# A nanobody against an Actinomadura acyl carrier protein

The target is an acyl carrier protein from Actinomadura, one of a family of small proteins that shuttle acyl intermediates between enzymes.

Target sequence: MEVSETQVLQGIGEIVEDIIGVPADGLTLDTHLVDDRGLDSLAMVELGFALEDRFGVEIAEENIKDLVVVRDMVGYVLDRAARVAS

Starting nanobody (VHH): QVQLVESGGGSVQAGGSLRLSCAASGNTPSIKTMGWFRQAPGKEREGVAALVPDKGLTYYADSVKGRFTVSLDNAKNTVYLQMNSLKPEDTALYYCAASEKYVVLLWMSPGKYEYWGQGTQVTVSA

The site is mostly helical and mixes acidic target residues (D18, D40, E46, E52, D53) with hydrophobic ones (I19, I20, L42, A43, V45, F49). The starting binder meets it through K32 in CDR1, K55 and L57 in CDR2, and several CDR3 residues between positions 101 and 112. Numbering runs sequentially along each chain rather than by an antibody scheme, and every edit is to the binder. All structures and binding outcomes here are computational estimates, and none has been measured.

## V104->R/L105->I

In CDR3, V104 rests against target L42, E46 and F49, and L105 against L42; both make backbone hydrogen bonds to E46. Predicted affinity decreases sharply with the two edits, and no reliable binding mode emerges. Arginine may fit poorly on the hydrophobic patch, though either edit could be responsible.

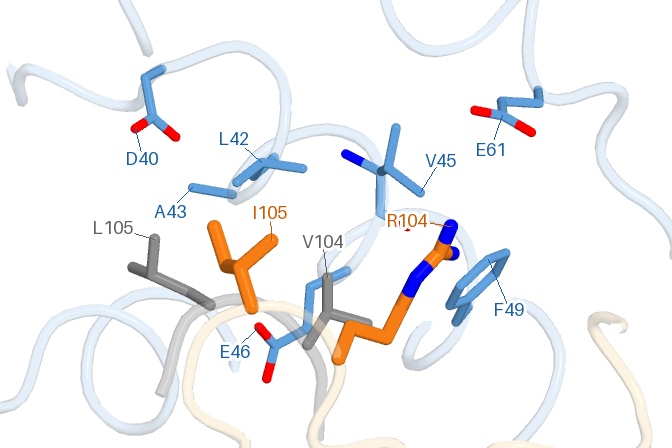
V104->R/L105->I laid onto the earlier pose near target L42, E46 and F49, with old side chains gray, new ones orange and target residues blue. These views use one predicted model apiece and draw its polar contacts as dashes; the description keeps to bonds found in a majority of the models.

## Y102->Q

The ring of binder Y102 lies against target F49 and D53. Glutamine is predicted to weaken binding greatly, leaving the binder's placement uncertain. A smaller, neutral amide probably cannot replace the ring's packing.

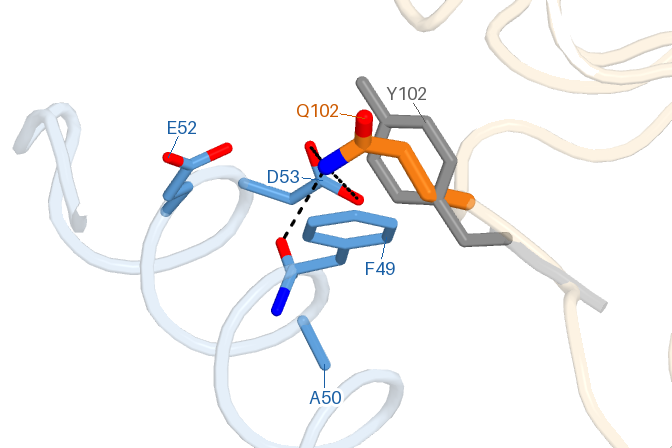
Y102->Q beside target F49 and D53.

## L106->I/K112->R

Binder L106 only grazes target I19, while K112 makes both a salt bridge and a hydrogen bond to target D18, the latter to its backbone. The variant is far inferior by the score. It yields no dependable structure, so contacts cannot explain why two conservative edits cost so much.

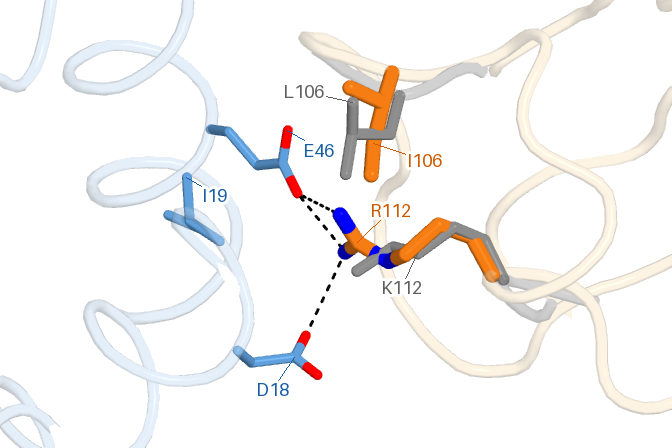
L106->I/K112->R near target D18, I19 and E46.

## V103->I/L106->R

Both old residues are peripheral, with V103 brushing target E46 and L106 target I19. Predicted affinity increases, and this variant replaces the start as the working design. I103 stays marginal, but R106 hydrogen-bonds to the backbone of target D18 and I19. Arginine's reach and hydrogen-bond donors plausibly help, although the two edits cannot be credited separately.

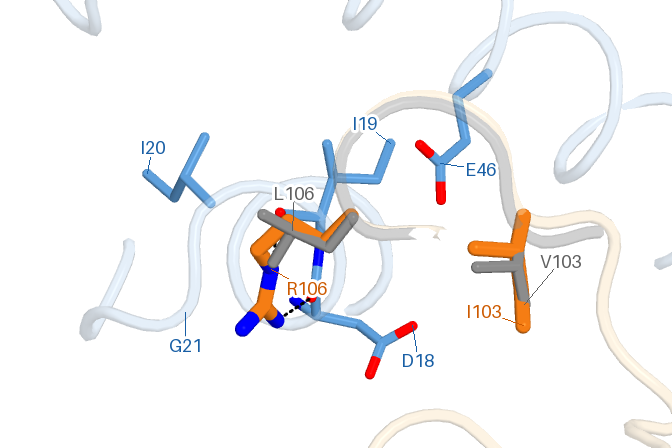
V103->I/L106->R with target D18, I19 and E46.

## R106->Y

Tyrosine replaces the arginine bonded to the backbone of target D18 and I19. The predicted effect is negative. Y106 merely skims target I19, I20 and E46, and binder K112 loses its salt bridge to D18. Arginine's charge and flexibility seem better suited to this acidic edge.

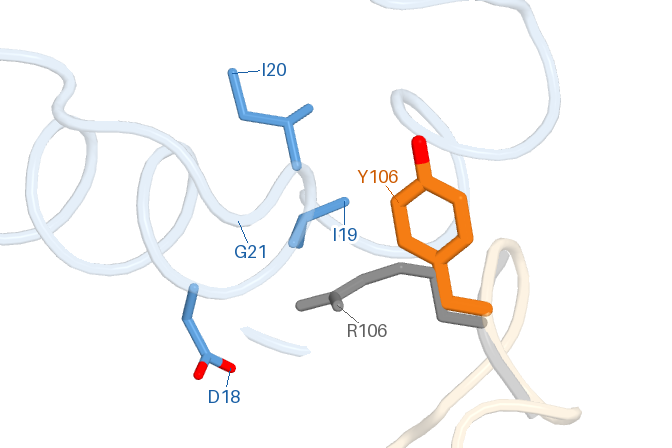
R106->Y alongside target D18, I19 and I20.

## K55->F/I103->K

In CDR2, K55 leans on target F49 and pairs with E52, while I103 in CDR3 hardly reaches target E46. Together the edits are predicted to weaken binding severely, and the complex is no longer well defined. Phenylalanine cannot keep the salt bridge, but lysine at 103 might also disturb CDR3.

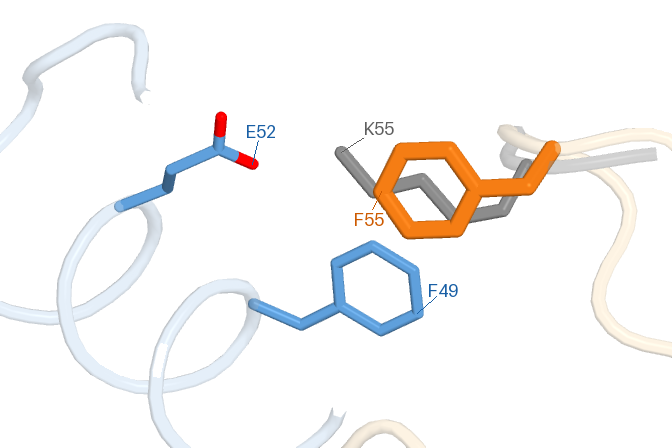
K55->F superposed on the earlier pose, with target F49 and E52.

## L105->P

In the working design, L105 holds target E46 through a backbone hydrogen bond. Proline brings a large decrease in predicted affinity, with no credible docking. It lacks a backbone NH and restricts loop geometry, either of which could break that bond.

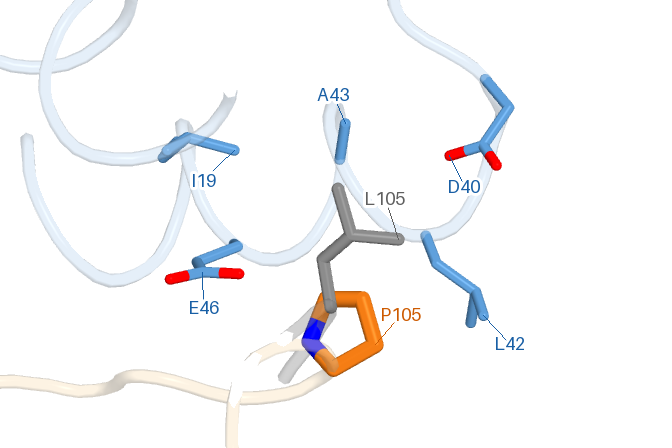
L105->P placed on the earlier pose near target L42, A43 and E46.

## L105->Y

The same leucine, with its backbone bond to target E46, now becomes tyrosine. This is predicted to strengthen binding, and Y105 joins I103 and R106 in the working design. The bond persists, and the ring spreads over target I19, I20, D40, L42 and A43, probably burying surface that leucine leaves open.

Other contacts shift too. Binder K112 gains a salt bridge to target E46 and a hydrogen bond to the I19 backbone. Binder K32 loses its salt bridge to target D53, and R106 loses both bonds to the target backbone.

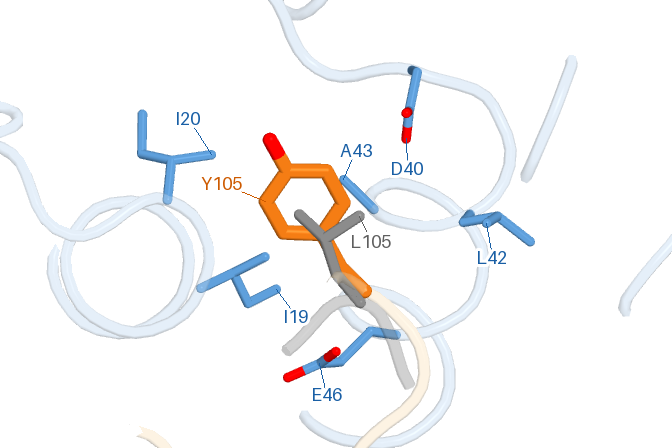
L105->Y among target I19, I20, D40, L42 and A43.

## Y105->L/K112->F

This variant removes the ring covering the patch around target I19 and A43, along with the lysine that engages target I19 and E46. The predicted effect is strongly negative, and no trustworthy complex results. Only F112 distinguishes it from the previous working design, which does dock, suggesting that position 112 needs its positive charge.

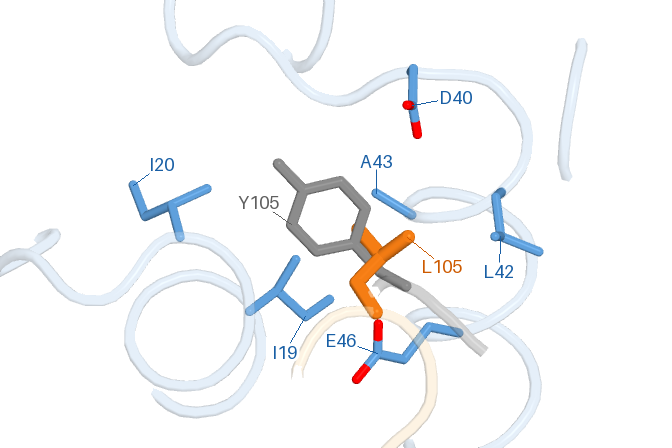
Y105->L facing target I19, I20, L42 and A43.

## Y102->N/Y105->N

Y102 contacts target F49 and D53, and Y105 covers target I19, I20 and their neighbours. With asparagine at both positions, the design is markedly inferior by the score and has no settled orientation. Short polar side chains presumably cover too little of either patch.

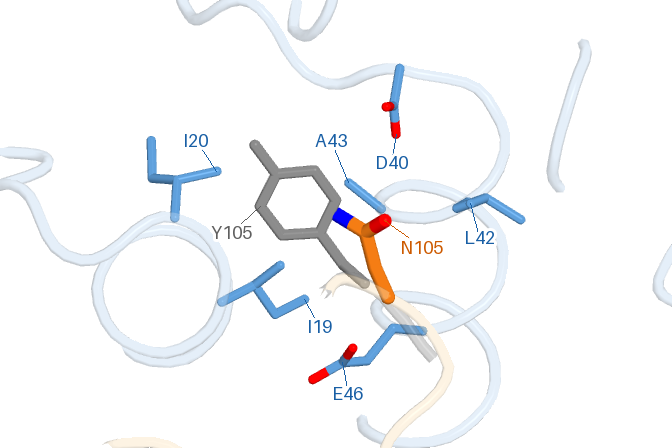
Y105->N overlaid on the earlier pose, with target I19, I20 and A43.

## I103->S

Binder I103 has only a glancing contact with target E46. Predicted affinity decreases steeply with serine, and the binding mode becomes unclear. So slight a contact does not explain the loss; a branched hydrophobic residue here may support the loop's own shape.

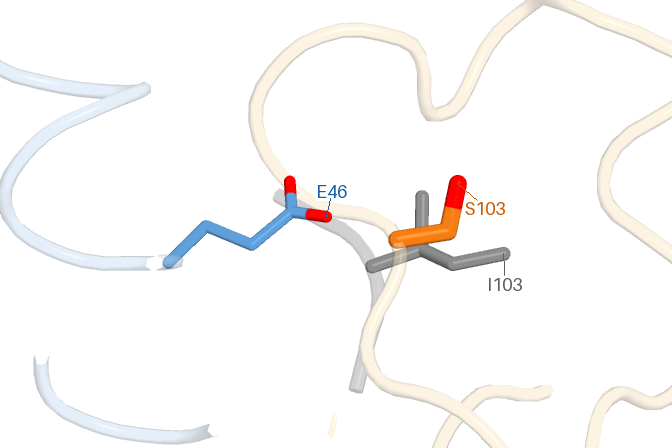
I103->S next to target E46.

## K55->Y/Y102->F

Both old residues touch target F49, with K55 also bridging to E52 and Y102 resting on D53. The pair of edits is predicted to weaken binding substantially, and no convincing arrangement is found. The cause could be the missing lysine charge, the missing hydroxyl at 102, or both.

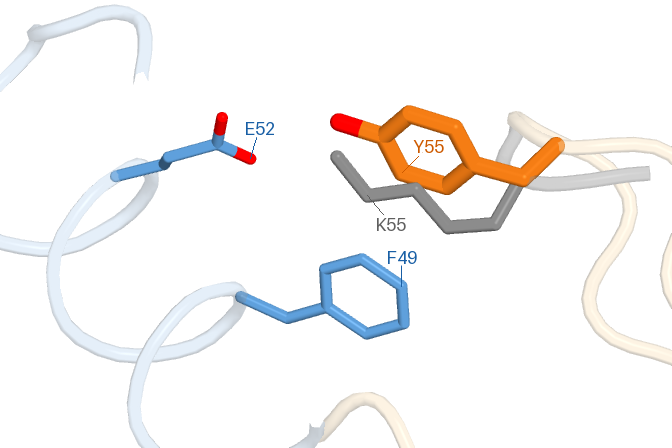
K55->Y set onto the earlier pose beside target F49 and E52.

## Y102->R/K112->R

Y102 lies on target F49 and D53, while K112 bonds to the backbone of target I19 and pairs with E46. The predicted effect is positive, and both arginines enter the working design. R102 retains contact with F49 and adds a salt bridge to D53. R112 gives up the I19 bond but bridges to both D18 and E46.

Unlike glutamine, arginine offers a long packing surface together with a complementary charge, which may explain its fit at 102. Neither edit is tested alone, however, and K112->R also belongs to the earlier unfavourable pair with L106->I.

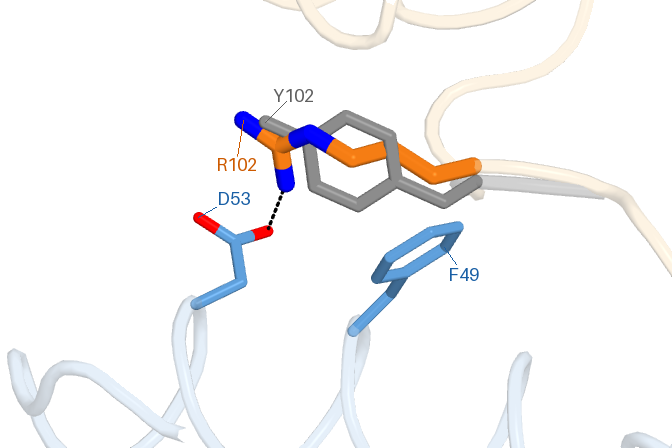
Y102->R with target F49 and D53.

## I103->P/V104->I

I103 sits at the fringe of target E46, while V104 nestles against L42, E46 and F49. This variant is far inferior to the working design by the score. P103 remains peripheral, and I104 keeps valine's contacts while adding target V45, so the contacts offer no explanation. Strain from proline or crowding from isoleucine is possible.

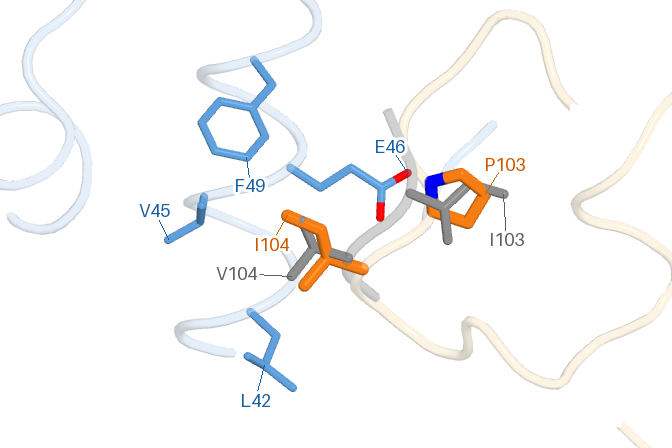
I103->P/V104->I against target L42, V45, E46 and F49.

## V104->H

Here only the valine seated on target L42, E46 and F49 changes. Histidine has a large negative predicted effect. It touches L42, V45 and F49 and keeps the backbone bond to E46, but no longer packs against that residue. Binder R106 regains a bond to the target I19 backbone. The larger, more polar ring probably matches this hydrophobic seat less well than valine.

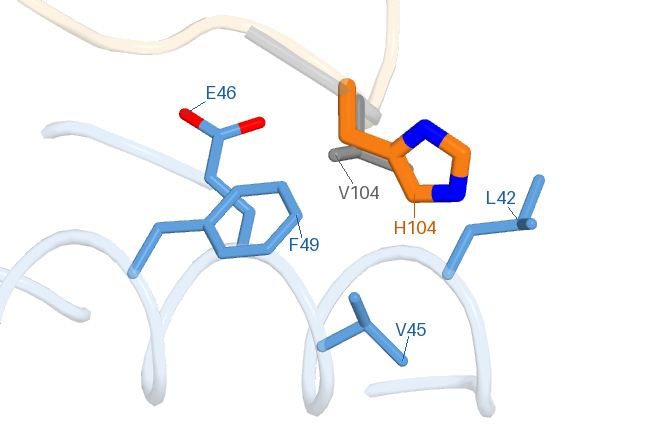
V104->H amid target L42, V45, E46 and F49.

## R102->F/Y105->W

R102 touches target F49 and pairs with D53, and Y105 now covers target I19, I20, D40 and A43. Predicted affinity decreases, so the working design stands. F102 contacts F49 and D53 without a salt bridge, W105 trades D40 for L42, and binder K101 stops packing against target D18. The lost charge pair is a plausible cause, though tryptophan's bulk may contribute.

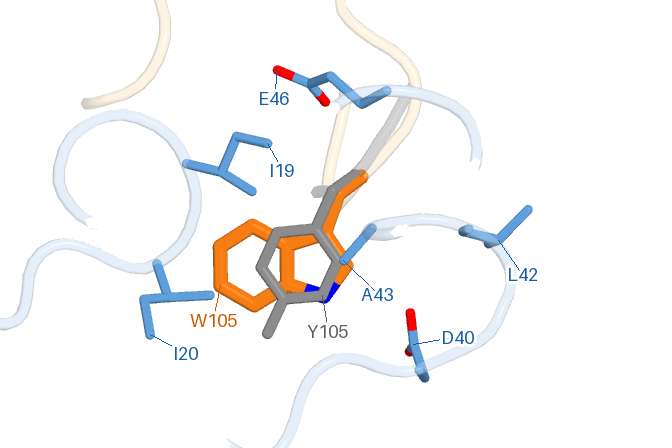
Y105->W over target I19, I20, D40, L42 and A43.

## The design with Y102->R/V103->I/L105->Y/L106->R/K112->R

The best design carries these five edits, all in CDR3. It is predicted to bind far more strongly than the start, with a well-defined modelled interface.

Final sequence: QVQLVESGGGSVQAGGSLRLSCAASGNTPSIKTMGWFRQAPGKEREGVAALVPDKGLTYYADSVKGRFTVSLDNAKNTVYLQMNSLKPEDTALYYCAASEKRIVYRWMSPGRYEYWGQGTQVTVSA

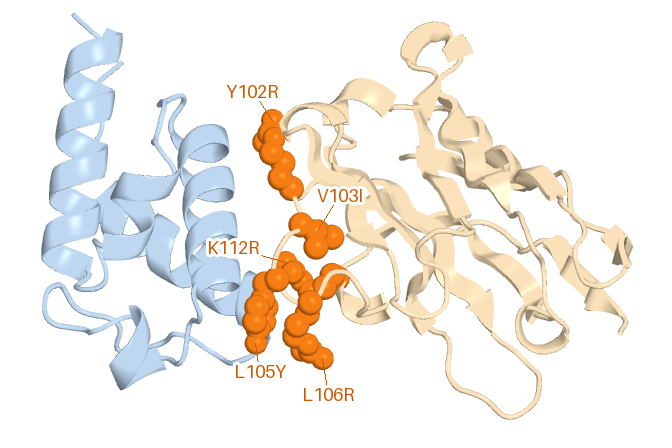
The whole final complex, with the target pale blue, the binder pale orange and the side chains that differ from the start as orange spheres.

## What this target wants from a binder

The predictions favor a hydrophobic centre flanked by positive charge. At the centre, compact binder V104 sits on target L42, E46 and F49, while binder Y105 covers target I19, I20, D40 and A43. Both make backbone hydrogen bonds to E46.

Around them, long basic side chains meet the target's acids: binder K55 pairs with target E52, K101 with D18, R102 with D53, and R112 with D18 and E46. K55 and R102 also join binder L57 against target F49. Isoleucine is preferred to serine at 103 and arginine to tyrosine at 106, although neither position makes a substantial contact in the final model.

The predictions disfavor histidine at 104, proline at 105, and small neutral polar residues at 102 or 103. Variants that exchange the charge at 55, 102 or 112 for an aromatic ring also fare poorly, though each carries a second edit. Within the centre they favor matching size to position, with a broad ring at 105 and a small hydrophobic side chain at 104.